# Substitutions in a minibinder against N-(5'-phosphoribosyl)anthranilate isomerase

The target is N-(5'-phosphoribosyl)anthranilate isomerase from Bacillales, an enzyme of tryptophan biosynthesis.

Target sequence: MTQAKICGITTPEALRRAAELRVDYIGLVFAPSKRRVEPEEAGALIAELRGLRAAASEPETADGGSAPQRSSAKPQVVGVFVDPTMDELDRALAAAPLDVVQLHGQESPEFCRAVRERFGVRVFKASSIREDGSGLDADSGGDLQANHAERAEAIAEAYAGAADALLIDTHDPLYGGGSGRTFNWEIIPLYRDAARARGLKLFVAGGLTPDNAGELIRQYAPDGVDVSSGVETDGLKDLHKMTLFAERVALS

Starting binder, 89 residues: SEKYSSPAAQAFARSNAEYVLRYLKKNGLLNRIIDIVLGDESGLSYEEAYEVLVRYMPYSFGNDPDDREFFEAVAEILLELLEEEKKKR

The two are predicted to dock like this:
């Protein structure tokens, strides 16, 4: 079953819709972005989310006997960072208790392990994918598929035991206008299989919308899909598009 | 543009530009970017400088039209910050 992530939450209204839809993850962006939040803003959103989840939880009963598991509540909160320092993470997590830290820069496997150990969070390690392999160190020349196969093995090997998931961003600005979907998506099995062989989940981001997510899931079966601008109108989260996205992921 | 003329909008764009500056410093890219964008032989247009900055910013810089105006405002302030850093060299 493919997991759903909605990133770039900045408002209580979008937060409440994501909680109502029971998406697996929401993303709060601490890196440079139109959707960037400060730690205190993120903390306020998380506090509201926790209130919504508590109100929606069934009362603990004699037949259950245990407190709800923190990691099983939906949505889980992902904070998105680019090459943060440990001090920056200390400050962010003090104000905003995250379930997951997504590292979207050039963070090493050692840094990923350190974040997991220090904060007791899961770590998603993101990699930006360019059509020609540039921006990645897996440039071997020649066949683009062979380059990505080699890169997928190298990244999965490097982050095995260091991260809990890999996230690839397949948006390709070189192909513009939504046409790059076909090229970028054909590499997904290379990264998915390399990750799964090493106990990592694979998330796919970049260019996803309610209209194309179902096809991606049916054809490539990633462990998760991540959307941000594809559920926005005029730069704001569109509650109807969020609902469509969650429905399309659930039906696929 | 008028959209970023308010003090609050400028503070937000500046906060993002300052983050980008720290990113460039941490990754050892600061002097390279200064030389490319502000070098005596640069001659880059705003669009060319923006494209250079995007190549060294792996997250959130894209060709999404909804984000472009925001990143243009950030880039304007970032160029000012880079000028200040150049003077310190």
């Amino acid at each position: 079953m493919t997991q759903a992530k909605i990133c770039g939450i900045t408002t209580p209204e979008a937060l409440r819709r994501a909680a109502e839809l029971r998406v697996d993850y929401i993303g709060l962006v601490f890196a440079p972005s139109k959707r960037r939040v400060e730690p205190e803003e993120a903390g306020a959103l998380i506090a509201e989310l926790r209130g919504l989840r508590a109100a929606a939880s069934e009362p603990e009963t004699a037949d259950g006997g245990s407190a709800p598991q923190r990691s099983s509540a939906k949505p889980q909160v992902v904070g998105v960072f680019v090459d943060p320092t440990m001090d920056e993470l200390d400050r962010a997590l003090a104000a905003a208790p995250l379930d997951v830290v997504q590292l979207h820069g050039q963070e090493s496997p050692e840094f990923c392990r350190a974040v997991r150990e220090r904060f007791g969070v899961r770590v998603f390690k993101a990699s930006s994918i360019r059509e020609d392999g540039s921006g990645l160190d897996a440039d071997s020349g020649g066949d683009l598929q062979a380059n990505h196969a080699e890169r997928a093995e190298a990244i999965a090997e490097a982050y095995a035991g260091a991260a809990d998931a890999l996230l690839i961003d397949t948006h390709d600005p070189l192909y513009g206008g939504g046409s790059g979907r076909t090229f970028n998506w054909e590499i997904i099995p290379l990264y998915r299989d390399a990750a799964r062989a090493r106990g990592l989940k694979l998330f796919v981001a970049g260019g996803l919308t309610p209209d194309n997510a179902g096809e991606l899931i049916r054809q490539y079966a990633p462990d998760g899909v991540d959307v941000s601008s594809g559920v926005e109108t005029d730069g704001l989260k569109d509650l109807h598009k969020m609902t469509l996205f969650a429905e399309r992921v659930a039906l696929s | 543009s008028e959209k970023y003329s308010s003090p609050a909008a400028q503070a937000f764009a500046r906060s993002n530009a300052e983050y980008v500056l720290r990113y460039l410093k941490k990754n050892g890219l600061l002097n390279r970017i200064i030389d490319i964008v502000l070098g005596d032989e640069s001659g880059l247009s705003y669009e060319e400088a923006y494209e250079v900055l995007v190549r060294y910013m792996p997250y959130s810089f894209g060709n999404d039209p909804d984000d472009r105006e925001f990143f243009e405002a950030v880039a304007e302030i970032l160029l000012e910050l880079l000028e200040e850093e150049k003077k310190k060299r």

The site consists mostly of loops. One target loop presents Pro32 and Ser33, followed by the positively charged Lys34, Arg35 and Arg36. The target also offers Val82, the acidic Asp83 and Glu88, and further loops bearing Pro173 and Ser229. The starting binder meets this surface with its first, third and fourth helices and the loop joining the last two.

All structures and binding outcomes here are computed predictions, and none comes from an experiment. Every substitution is in the binder, and each trial is built on and compared with the best design so far.

## Asn63Val

What happens when the binder's loop residue Asn63 becomes valine? The variant is predicted to bind worse. Asn63 rests against target Pro173, whereas the valine variant has no reliable pose. Valine might seem a good partner for proline, but its branched, nonpolar side chain may suit this loop less well than an amide. Asn63 stays.

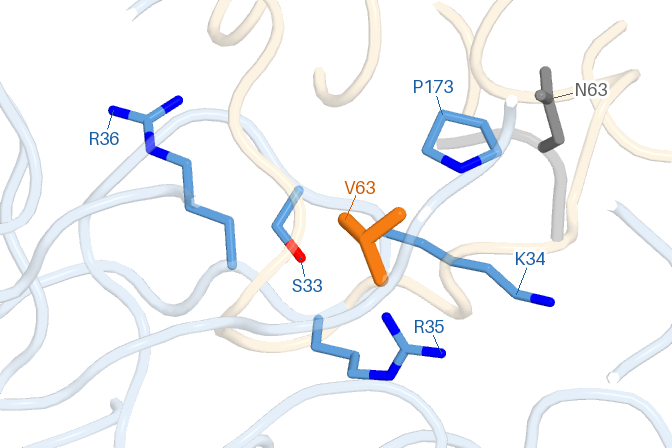
Asn63Val, with the old side chain in gray, the new one in orange, and target residues including Lys34, Arg35 and Pro173 in blue. Only one of the repeated predictions is pictured each time, with dashes for its possible hydrogen bonds; only those that persist from model to model count as bonds in the text.

## Phe70Asn

How does asparagine fare in place of Phe70, in the binder's fourth helix? The modelled interface deteriorates sharply. The ring lies against target Ser33 and Lys34, and without it the binder cannot be placed with confidence. A small amide probably cannot reproduce that broad nonpolar surface, so Phe70 is retained.

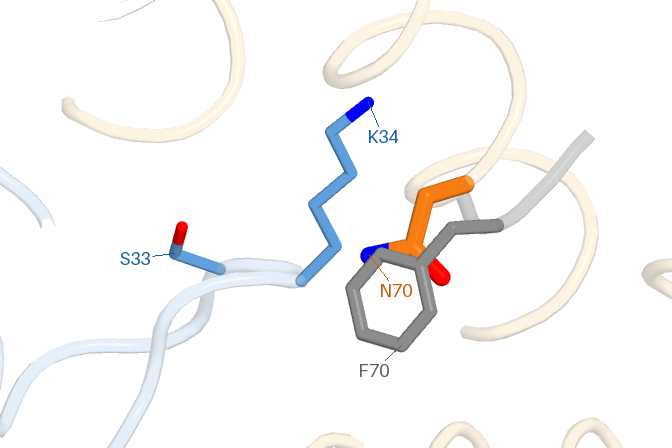
Phe70Asn beside target Ser33 and Lys34.

## Asp67Val

What does valine do at binder position 67, in the same helix? It is strongly disfavored by the calculation. Asp67 forms a salt bridge with target Arg35, which valine cannot make. No dependable pose emerges, plausibly because that charge pair helps locate the helix. The starting design is kept.

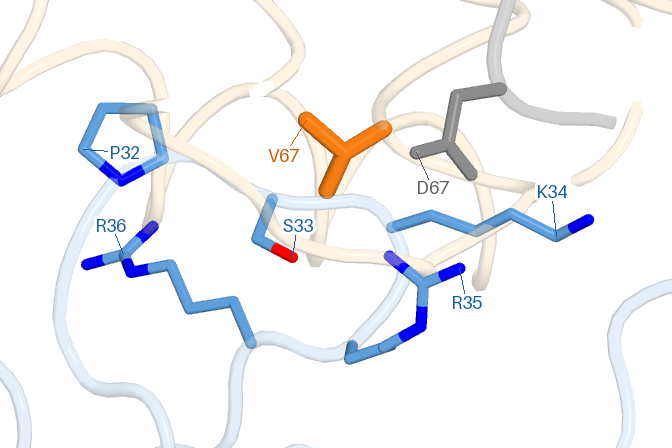
Asp67Val with the target loop from Pro32 to Arg36.

## Lys26Arg/Asp67Glu

What follows when binder positions 26 and 67 receive longer side chains of unchanged charge? The pair is expected to enhance affinity. In the first helix, Lys26 touches target Asp83 and hydrogen-bonds to the backbone of Asp83 and Pro84. Arg26 instead lies against target Thr85 and forms a salt bridge with Glu88. Binder Glu67 preserves the bridge to target Arg35 and adds contact with Lys34.

The pose shifts, giving binder Asp66 a salt bridge to target Lys34, while binder Tyr19, Tyr23 and Tyr59 lose contact with target Ala31, Val82 and His104, respectively. Longer reach may improve charge pairing, but neither substitution can be credited alone. Both are carried forward.

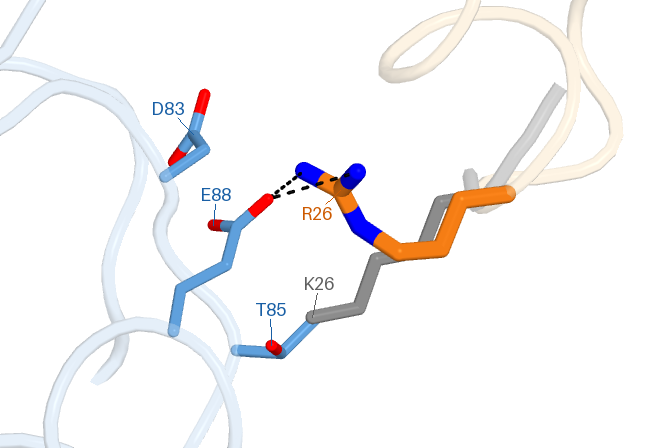
Lys26Arg with target Asp83, Thr85 and Glu88.

## Asn16Glu

How does the binder's first helix respond to glutamate at position 16? Predicted binding becomes much worse. Asn16 sits against target Pro32 and hydrogen-bonds to the backbone of Ser33, while the variant has no trustworthy pose. Either added length or negative charge could upset this close fit. Asn16 remains.

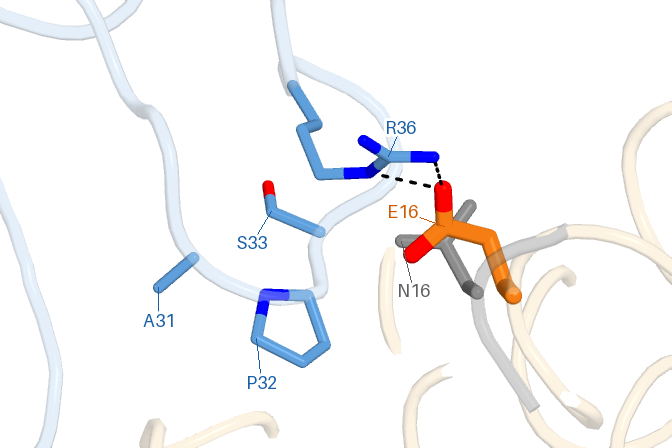
Asn16Glu near target Ala31, Pro32, Ser33 and Arg36.

## Phe61Thr

What if Phe61, in the binder's third helix, shrinks to threonine? The modelled interface is about as good as before. Phenylalanine only grazes target Pro173, and threonine only grazes target His171, so there seems little to lose in this pose. Binder Tyr59 gains contacts with target Val80 and His104 without clear benefit. The substitution is not adopted.

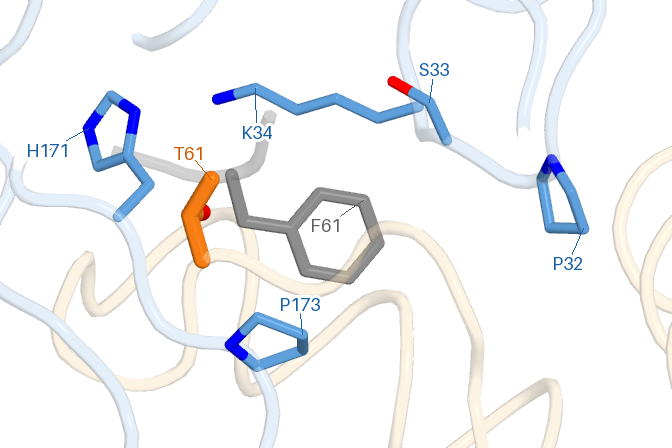
Phe61Thr with target residues including His171 and Pro173.

## Glu67Lys

What is the effect of reversing the charge at binder position 67? Lysine is expected to reduce affinity greatly. Glu67 touches target Lys34 and pairs with Arg35, whereas lysine would bring another positive charge to both. The variant finds no convincing pose. Together with the valine result, this suggests a need for an acid here, and Glu67 stays.

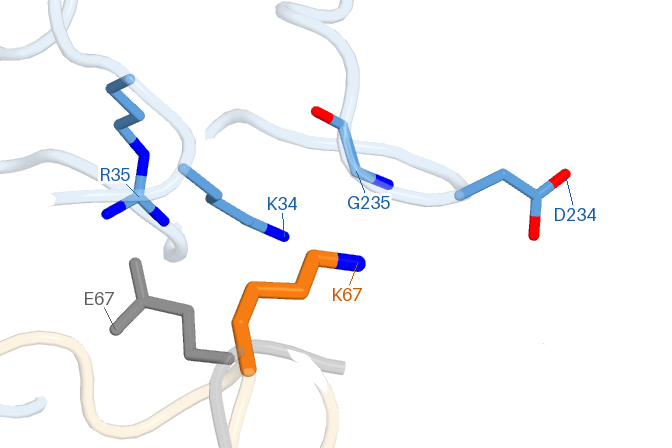
Glu67Lys with target Lys34, Arg35, Asp234 and Gly235.

## Phe70Asp

How does aspartate compare with phenylalanine at binder position 70? The calculation disfavors it heavily. The ring's contact with target Ser33 and Lys34 gives way to an uncertain pose. Although an acid could in principle pair with lysine, the aspartate and asparagine results both suggest that this spot needs packing surface. Phe70 is kept.

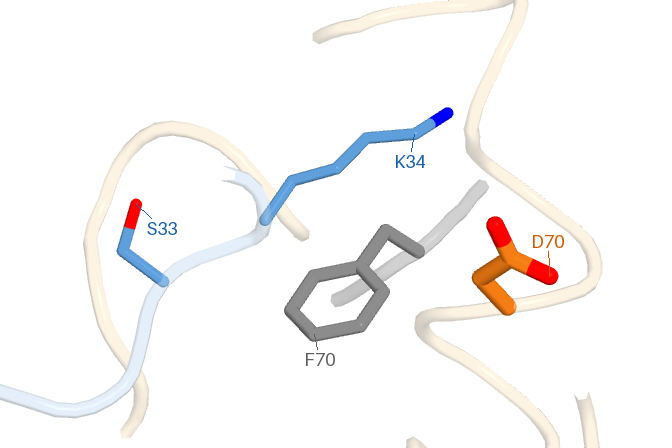
Phe70Asp next to target Ser33 and Lys34.

## Asn16Gln

What if binder position 16 keeps its amide but grows by one carbon? The variant is predicted to bind far worse. Asparagine's fit against target Pro32 and the Ser33 backbone is replaced by no reliable arrangement. Because glutamine is neutral, excess length is the simplest explanation for both this and the glutamate result. Asn16 is retained.

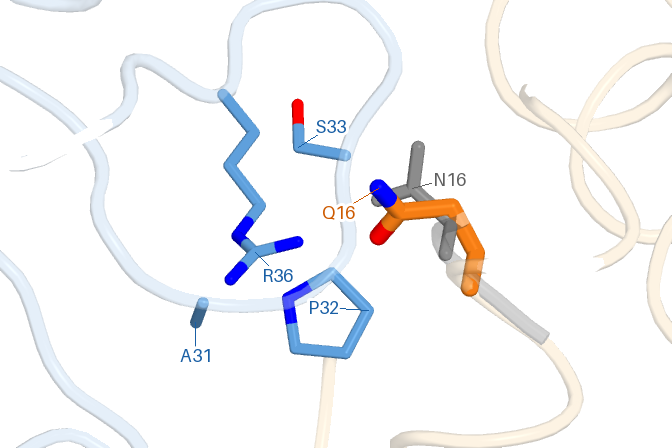
Asn16Gln among target Ala31, Pro32, Ser33 and Arg36.

## Tyr19Asn/Phe70Tyr

What comes of removing the ring at binder position 19 while adding a hydroxyl at position 70? The modelled interface deteriorates severely. Tyr19, in the first helix, lies against target Pro32 and Arg36, and binder Phe70 covers target Ser33 and Lys34. The variant cannot be confidently positioned. Lost packing, an awkward hydroxyl or both could be responsible, and neither substitution is kept.

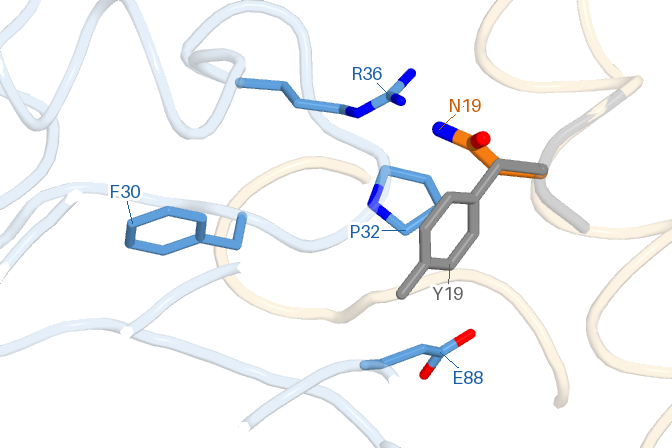
Tyr19Asn with target Phe30, Pro32, Arg36 and Glu88.

## Tyr50Lys

How does lysine fare in place of Tyr50, in the binder's third helix? It is favored by the calculation. Neither residue makes steady contact with the target, but the pose shifts, bringing binder Asn63 against target Pro173 and binder Asp66 against target Lys34. The effect appears indirect, and the contacts do not reveal its cause. Lys50 is carried forward.

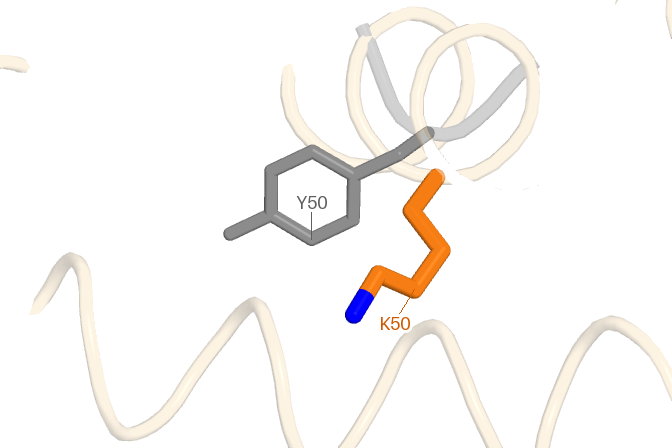
Tyr50Lys, with no target residue close enough to be drawn.

## Asp64Glu

What does a longer acid do at position 64 in the binder's loop? Predicted binding is essentially unchanged. Asp64 forms a salt bridge with target Arg35, while Glu64 hydrogen-bonds to target Ser229. Binder Asp66 takes up the pairing with Arg35, and binder Asn63 leaves target Pro173. These exchanges may roughly cancel, and Asp64 stays.

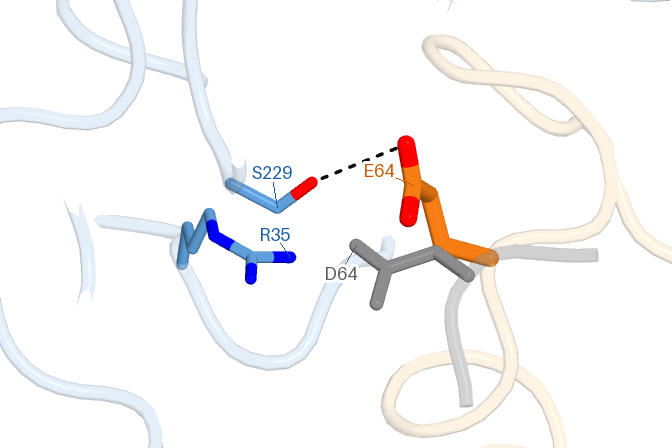
Asp64Glu with target Arg35 and Ser229.

## Asn16Gly/Glu67Leu

What happens with glycine at binder position 16 and leucine at 67? A large drop in affinity is expected. In the best design so far, Glu67 hydrogen-bonds to target Ser33 and the Lys34 backbone while pairing with Arg35. Binder Asn16 bonds to the backbone of target Ser33. Neither replacement can supply these side-chain interactions, and no dependable pose results. Their separate effects are unknown, and both are set aside.

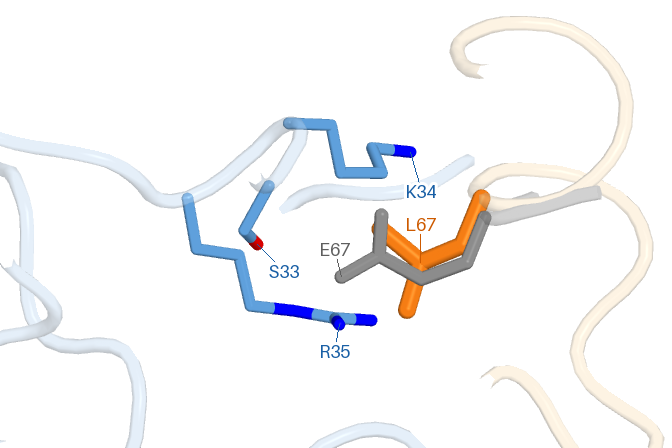
Glu67Leu beside target Ser33, Lys34 and Arg35.

## Pro58Met

What follows when Pro58, in the binder's third helix, becomes methionine? The modelled interface improves greatly. Proline contacts target Pro32 and Val82, whereas methionine lies against target Pro173 in a shifted pose. Binder Tyr19 gains packing and a hydrogen bond with target Glu88, and binder Tyr59 meets target Arg130. Binder Asp64 gives up its bridge to target Arg35, and binder Asp66 its packing against target Lys34.

Methionine offers a flexible nonpolar side chain and the backbone NH that proline lacks, either of which may let the helix settle differently. Met58 is carried forward.

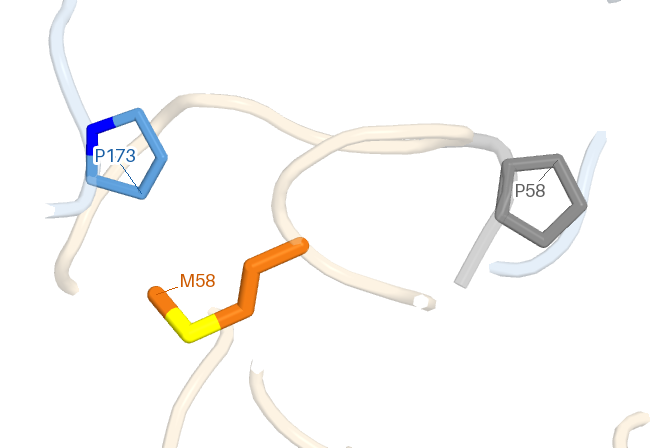
Pro58Met with target Pro173.

## Asn16Asp/Tyr19Phe

How does the binder respond to aspartate at position 16 with phenylalanine at 19? It is predicted to bind worse. Asp16 keeps the hydrogen bond to the target's Ser33 backbone, consistent with a preference for short side chains, and adds packing with target Pro32 and Arg36 and a salt bridge to the latter. Phe19 still touches target Pro32 but loses tyrosine's contacts with Arg36 and Glu88. Binder Ser15 also loses hydrogen bonds with target Arg36 and Glu38.

These losses may outweigh the new bridge, even though binder Arg22 no longer sits near the like charge of target Arg36. Neither substitution is tested alone, and neither is kept.

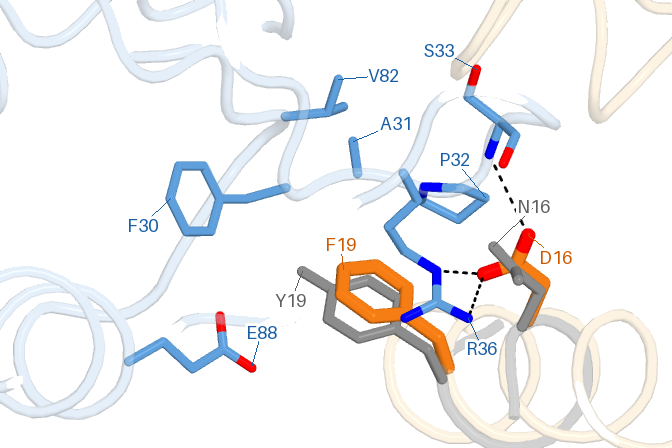
Asn16Asp/Tyr19Phe with target residues including Pro32, Ser33, Arg36 and Glu88.

## Phe12His

What if histidine replaces Phe12 in the binder's first helix? The calculation shows no clear preference. Phenylalanine rests on target Lys34 and Arg36, while histidine keeps the Arg36 contact and hydrogen-bonds to the Lys34 backbone. Binder Pro65 gains contact with target His171, but binder Asn63 loses its contacts with target Ser128 and His171, and binder Ser15 loses a backbone hydrogen bond to target Arg36. The trade appears even, and Phe12 remains.

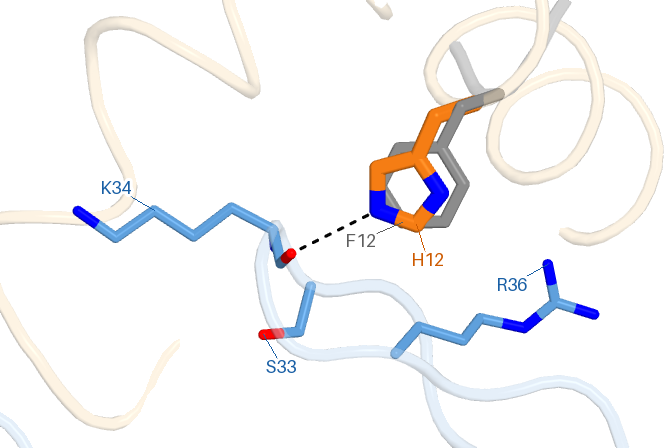
Phe12His near target Ser33, Lys34 and Arg36.

## Glu2Gly

What does glycine do at position 2, near the binder's amino terminus? Expected affinity stays about the same. Neither residue makes lasting contact with the target, which probably accounts for the indifference. Glu2 is retained.

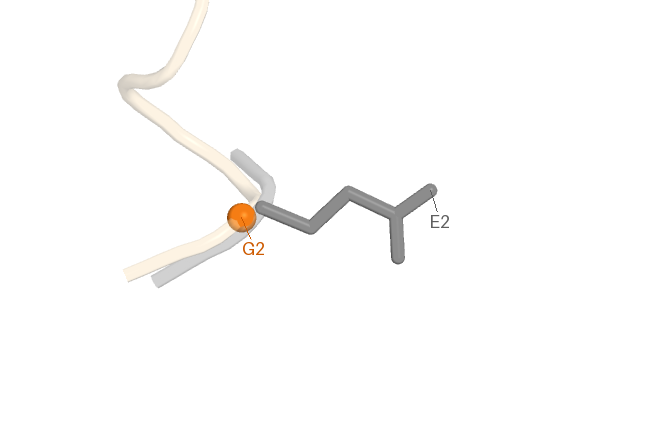
Glu2Gly, with no target residue near enough to show.

## The resulting design

The best design overall carries Lys26Arg/Tyr50Lys/Pro58Met/Asp67Glu. It is predicted to bind far better than the start, and its interface is modelled with confidence.

Final sequence: SEKYSSPAAQAFARSNAEYVLRYLKRNGLLNRIIDIVLGDESGLSYEEAKEVLVRYMMYSFGNDPDEREFFEAVAEILLELLEEEKKKR

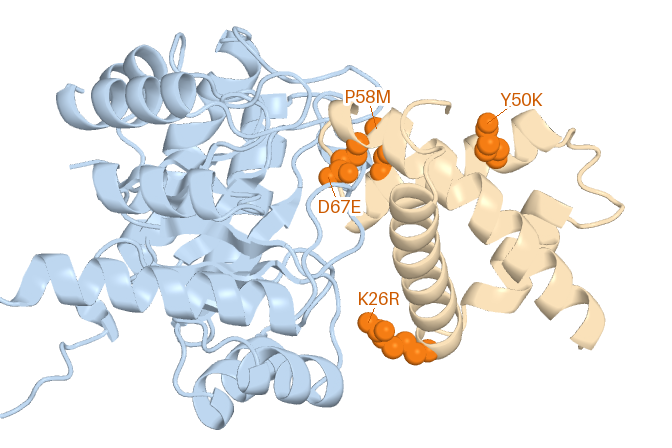
The whole complex, with the target in pale blue, the binder in pale orange and the side chains that differ from the start as orange spheres.

## What this target wants from a binder

The predictions favor a close fit around the target loop from Pro32 to Arg36. On the binder, that means an acid at position 67 to pair with target Arg35, phenylalanine at 70 to cover target Ser33 and Lys34, and a short hydrogen-bonding side chain at 16, with asparagine the best supported. Binder Tyr19 and Arg26 both reach target Glu88, although the evidence for each comes only from paired substitutions.

The calculations also favor methionine at binder position 58, against target Pro173, asparagine over valine at 63, and lysine at 50 for reasons that remain unclear. Binder positions 2, 12, 61 and 64 tolerate the one alternative tried at each. That tolerance may depend on the pose, since Phe61 ends up against target Pro32 and Val82.

The predictions argue against nonpolar or positive side chains at binder position 67, small polar ones at 70, and longer ones at 16. They also caution against judging a variant by one added salt bridge when neighboring hydrogen bonds and packing are lost.